Nanobody variants against the iron-sulfur cluster assembly protein CyaY

Target, CyaY from Burkholderiales: MNDLPQTDYLSLADAMLSRVEAAADAVDIDSKREGSVLTLELDNDEKIIINLQAPLQELWLASKSGAHHFRYGAGQWLDTRSGLRFEDLVQQAVRQQGGPLLAPL

Starting nanobody: QLQLVESGGGLVQAGGSMRLSCAASGSISGYILGWHRQAPGKQRELVAAIGEDRTRYDDSVKGRFTISRDNTKNTVYLQMNSLKVEDTAVYYCARYDRFDFGKEYWGQGTQVTVSS

In the starting model, CDR1 and the framework met the target around its helical P55, CDR2 reached target D3, E58 and R81, and CDR3 lay against target strand residues I49, N51 and Q53. All structures and outcomes here were computed, not measured. Numbering is sequential along each chain rather than by an antibody scheme, and residues not marked as the target's are the binder's. Each mutant was made from the incumbent, the best design up to then.

1. R54K/R56K/D97T replaced two arginines, salt-bridged to target E58 and D3 respectively, and an aspartate whose backbone hydrogen-bonded to target Q53. Status of the mutant: predicted affinity fell far below that of the start. T97 kept its bond, but the lysines formed neither salt bridge, and position 56 lost a hydrogen bond to the target P55 backbone. Lysine may have lacked the bonding geometry of arginine, though no swap was isolated.

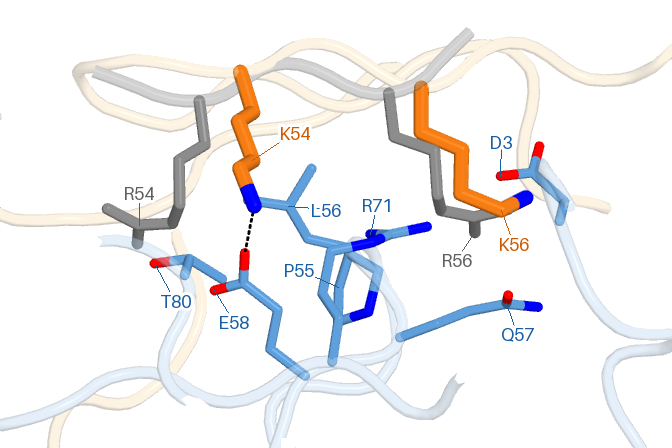
R56K and R54K near target D3, P55, E58 and T80, with old side chains gray, new ones orange and target residues blue. In every panel, a dashed line is a polar contact in that particular model; a bond that most other predictions lack is treated as absent in the text.

2. R56N/F101W changed the arginine lying against target D3, L56 and Q57, and a phenylalanine touching target S36. Owing to these swaps, the modelled complex weakened. W101 spread over target residues 52 to 55, while the shorter N56 lost target D3 and Q57, which perhaps outweighed the added packing.

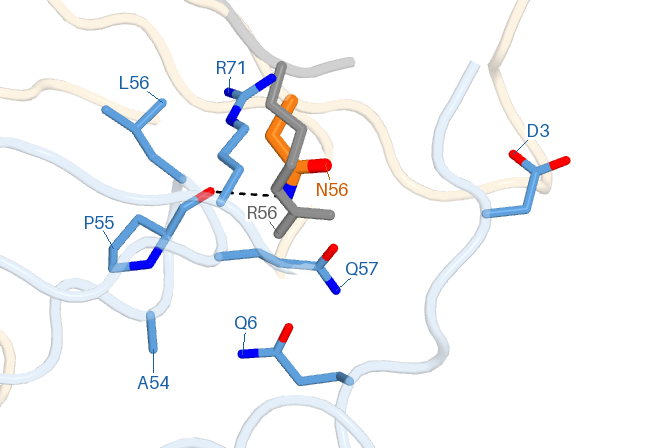
R56N beside target D3, P55, L56 and Q57.

3. E52D/R98P/F101Y altered E52, which had no steady contact, R98, whose backbone bonded to target N51 and Q53, and the ring on target S36. This mutant was predicted to bind less strongly than the incumbent. P98 and Y101 kept those contacts, but the D53 salt bridge to target R81 and the D97 bond to target Q53 disappeared, a possible cause of the decline.

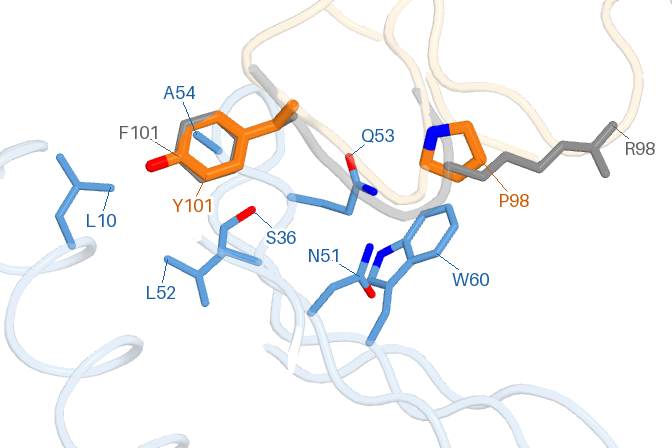
F101Y and R98P with target S36, N51, Q53 and W60.

4. R98P/F101Y/G102E combined the same two CDR3 swaps with one at a glycine lacking steady contact. Predicted binding afterwards was stronger, and the mutant became the incumbent. Y101 now covered target S36 and residues 52 to 55, and the F99 backbone bonded to target N51. E102 found no steady partner, so any contribution from it was probably indirect, perhaps through loop shape.

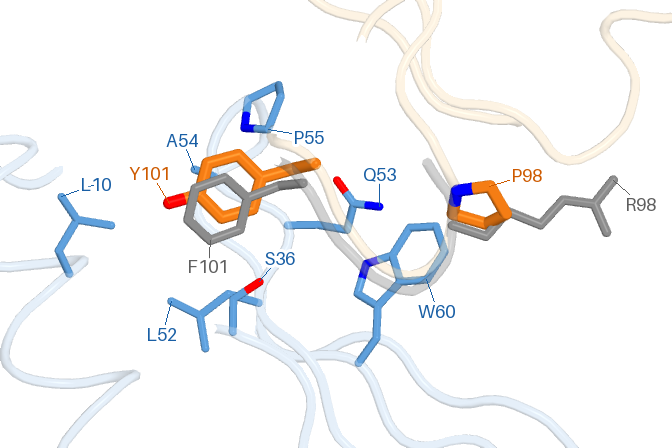
F101Y and R98P with target S36, L52, Q53, P55 and W60.

5. L33M/E104R exchanged a CDR1 residue and a CDR3 residue, neither in steady contact with the target. Status of the pair: computed affinity improved over the incumbent, and both swaps were carried forward. Neither new side chain engaged the target, so the contacts did not explain the gain.

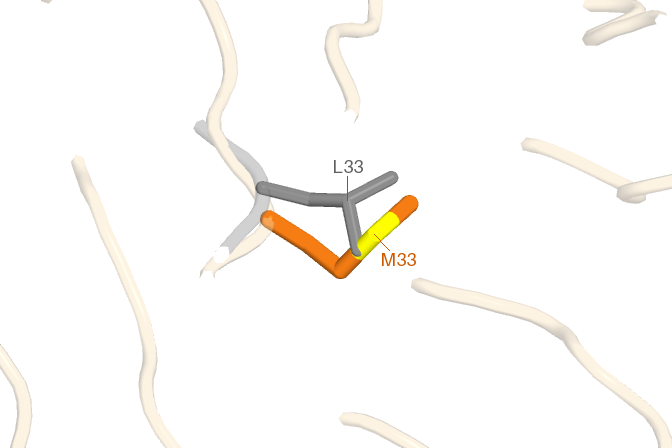
L33M, with no target residue near enough to be drawn.

6. A49T/Y101S replaced an alanine against target P55 and L56, and the tyrosine spanning target S36 and residues 52 to 55. Owing to the swaps, the predicted complex weakened greatly. T49 hydrogen-bonded to the target P55 backbone, but S101 made no steady contact and L46 left target P55. Losing the broad ring was a likely cause.

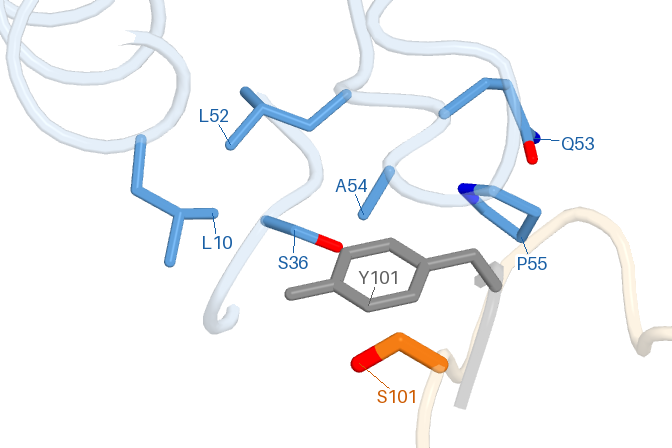
Y101S beside target S36 and residues 52 to 55.

7. R56T/Y96H changed the arginine contacting target D3 and residues 54 to 57, and a tyrosine resting on target P55. In the model, this mutant seemed to bind less strongly than the incumbent. H96 still met target P55, and T56 bonded to that proline's backbone, but threonine was apparently too short to reach target D3 and Q57.

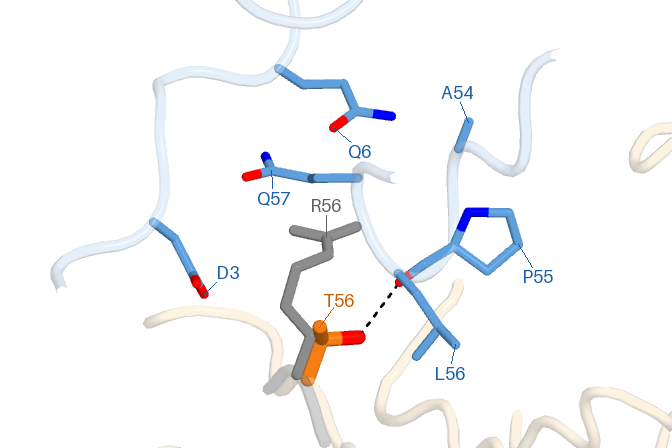
R56T with target D3, P55, L56 and Q57.

8. R54Q replaced an arginine that formed a salt bridge with target E58 and touched target T80. Predicted binding after the swap was about the same, and the incumbent stayed. Q54 lay against target R71 and T80, suggesting that the salt bridge was dispensable or that new packing offset its loss.

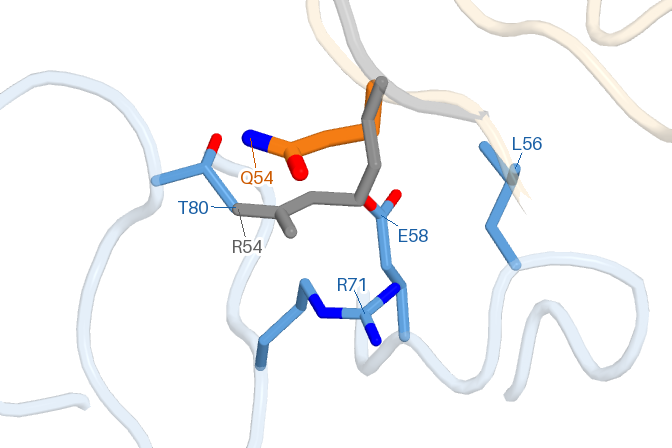
R54Q among target L56, E58, R71 and T80.

9. G51M/Y101N altered a glycine that grazed target L56 and the tyrosine covering target S36 and residues 52 to 55. Status of this mutant: predicted affinity diminished versus the incumbent. M51 reached target L56 and W60, N101 made only a hydrogen bond to the target L52 backbone, and D53 lost its salt bridge to target R81. The new contacts probably could not repay these losses.

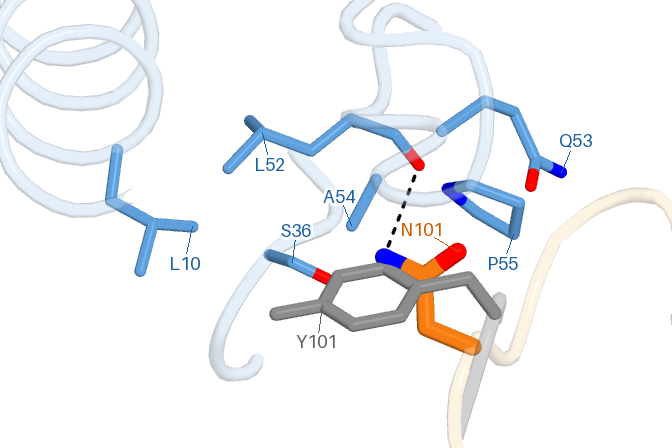
Y101N near target S36 and residues 52 to 55.

10. T55Q changed a CDR2 threonine that only brushed target L56 and R71. With this swap, the modelled complex stayed about as stable as before, and the incumbent was kept. Q55 merely skimmed target L56, as might be expected of a peripheral position.

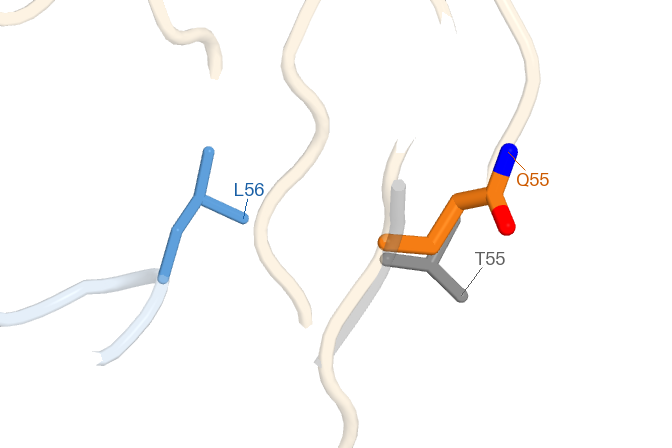
T55Q next to target L56.

11. R54V/R56Y/F99L replaced the arginines contacting target E58 and D3, and a phenylalanine lying on target I49. The mutant was expected to bind less strongly than the incumbent. V54 lost the salt bridge, Y56 made none of the arginine's bonds to the target backbone, and L99 no longer reached target I49. Since position 54 had tolerated glutamine, the other two swaps were likelier causes.

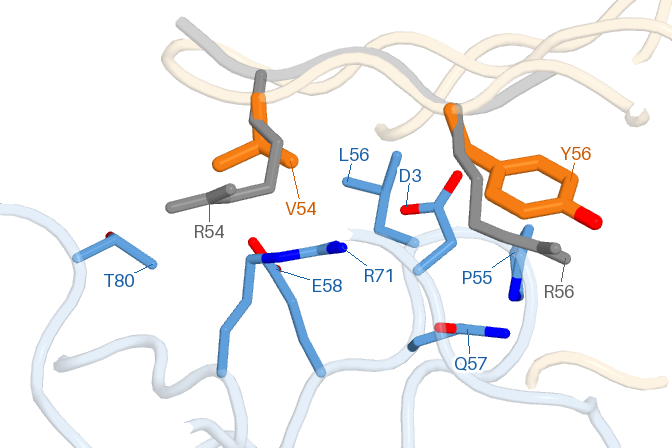
R56Y and R54V with target D3, L56, E58, R71 and T80.

12. Y101V exchanged only the tyrosine lying across target S36 and residues 52 to 55. Computed binding after the swap was much weaker. V101 touched just target Q53, and F99 lost its backbone bond to target N51. This isolated the importance of the tyrosine, whose ring probably both covered the surface and steadied the loop.

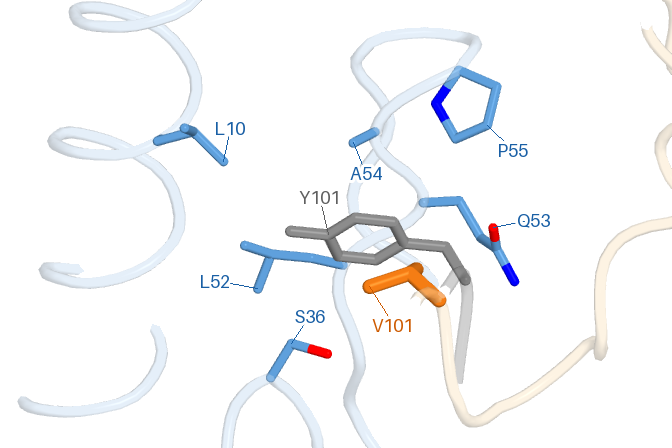
Y101V facing target S36 and residues 52 to 55.

13. Y96R/F99L changed the aromatic residues on target P55 and I49, respectively. Status of the two swaps: modelled affinity dropped below the incumbent's. Both new residues kept those partners, so the contacts offered no clear explanation, although rings may have fitted these nonpolar spots better.

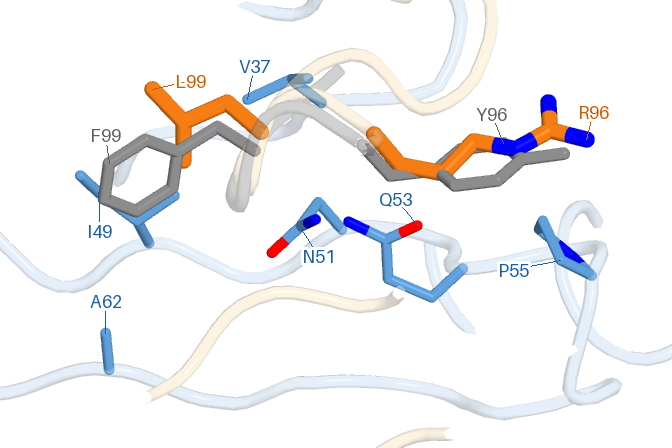
F99L and Y96R with target V37, I49, N51 and P55.

14. P98R restored the starting arginine in place of a proline whose backbone bonded to target N51 and Q53. Owing to this swap, the predicted complex strengthened, and the mutant became the incumbent. R98 kept only the bond to target Q53, but I32 gained packing against target P55, F99 against target N51, and R54 bonded to the target L56 backbone. Freed from proline's constraint, the loop may have let its neighbours settle.

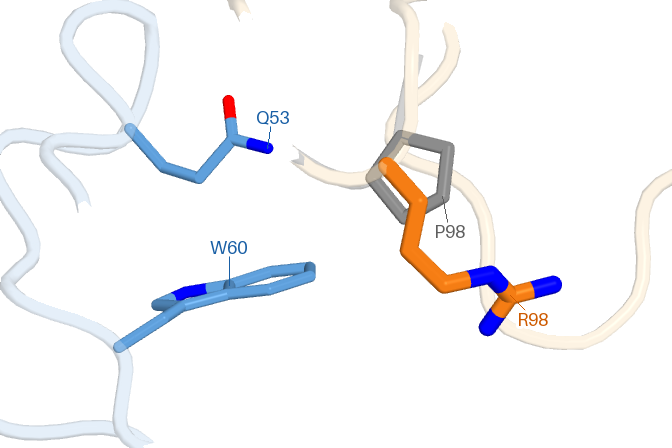
P98R beside target Q53 and W60.

15. F99S/D100Y replaced the phenylalanine seated on target V37, I49 and N51, and an aspartate grazing target S36 and V37. This mutant was predicted to bind far less strongly than the incumbent. Y100 met target E34 and V37, but S99 had no steady contact, and R98 and Y101 both lost interactions. Removing a hydrophobic anchor may have unsettled CDR3.

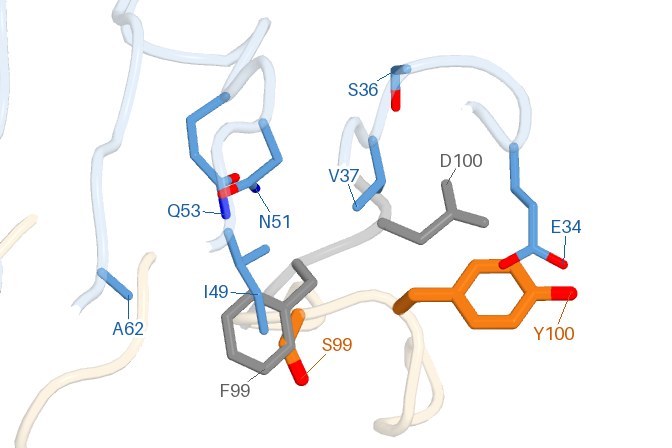
F99S and D100Y near target E34, V37, I49 and N51.

16. I32V/R56Y changed the isoleucine nestled against target Q53, P55, L56 and W60, and the arginine bonded to target D3, Q6 and P55. Expected binding after these swaps was weaker. V32 retained the same partners, whereas Y56 hardly reached the target, which made position 56 the likelier source of the loss.

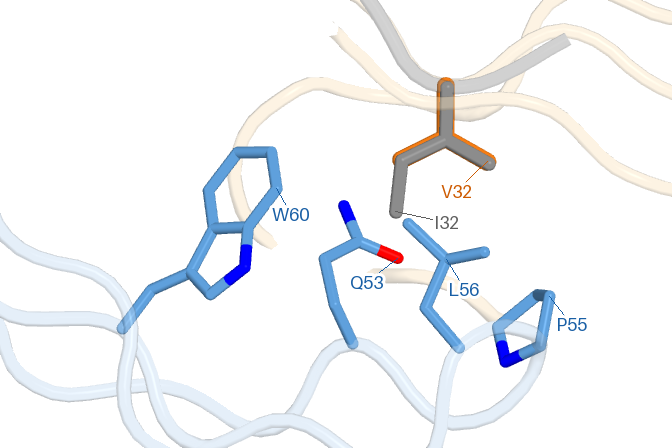
I32V against target Q53, P55, L56 and W60.

17. I32D/D97N/F99W altered that same isoleucine, the aspartate bonded through its backbone to target Q53, and the ring on target V37, I49 and N51. Status of the triple swap: predicted affinity fell sharply. N97 kept its bond, W99 shifted to target I49 and A62, and D32 sat near the like-charged target E58. Repulsion and the burial of a charge were plausible causes, though the swaps were not separated.

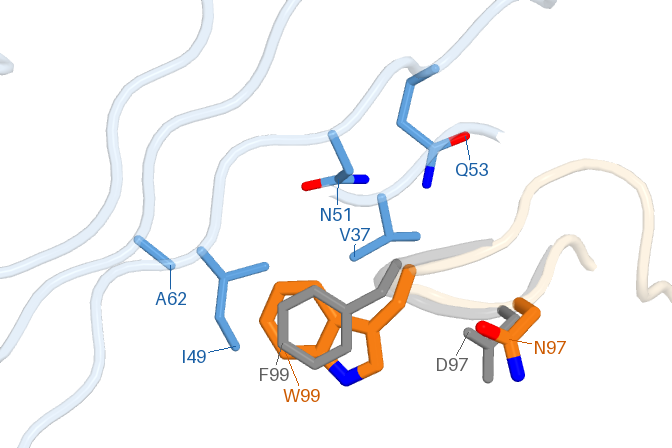
F99W and D97N with target V37, I49, N51, Q53 and A62.

18. I32R exchanged only the isoleucine contacting target Q53, P55, L56 and W60. Owing to this swap, the computed complex weakened greatly. The binder could not be placed with confidence, so its new contacts were unknown. A long, charged side chain probably did not fit this largely nonpolar patch.

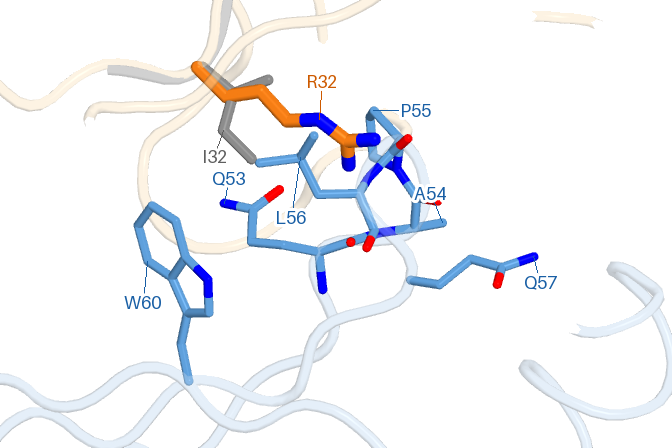
I32R laid onto the earlier design's pose, near target Q53, P55, L56 and W60.

The best design was mutant 14, which differed from the start by L33M/F101Y/G102E/E104R. It was predicted to bind far better than the start, with a confidently modelled interface.

Final nanobody: QLQLVESGGGLVQAGGSMRLSCAASGSISGYIMGWHRQAPGKQRELVAAIGEDRTRYDDSVKGRFTISRDNTKNTVYLQMNSLKVEDTAVYYCARYDRFDYEKRYWGQGTQVTVSS

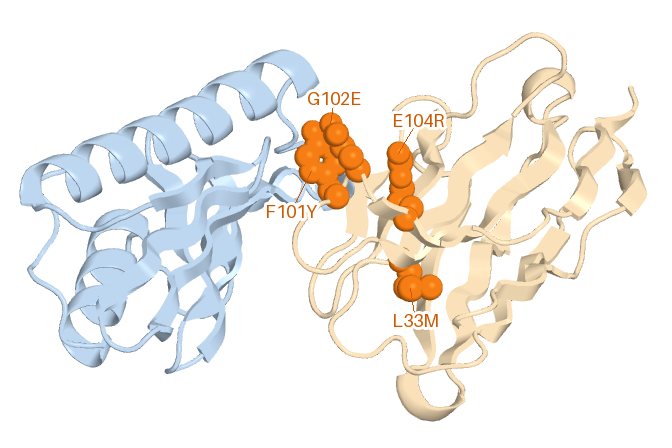
The whole final complex, with the target pale blue, the binder pale orange and side chains that differ from the start as orange spheres.

Overall, the predictions favored nonpolar packing around target P55, L56 and W60, supplied by I32 and, at the proline, by L46, A49 and Y96. They favored a broad tyrosine ring at 101 across target S36 and residues 52 to 55, and arginine over proline at 98, with the CDR3 backbone bonded to target N51 and Q53. They also favored phenylalanine at 99 against target V37 and I49, and arginine at 56 to reach target D3 and the target P55 backbone, although these two positions were only ever changed alongside others. Positions 54 and 55 tolerated glutamine, and M33 and R104 helped as a pair without steady target contact. The changes to avoid, by these predictions, were a charge at 32, a small side chain at 99 or 101, and the loss of R56.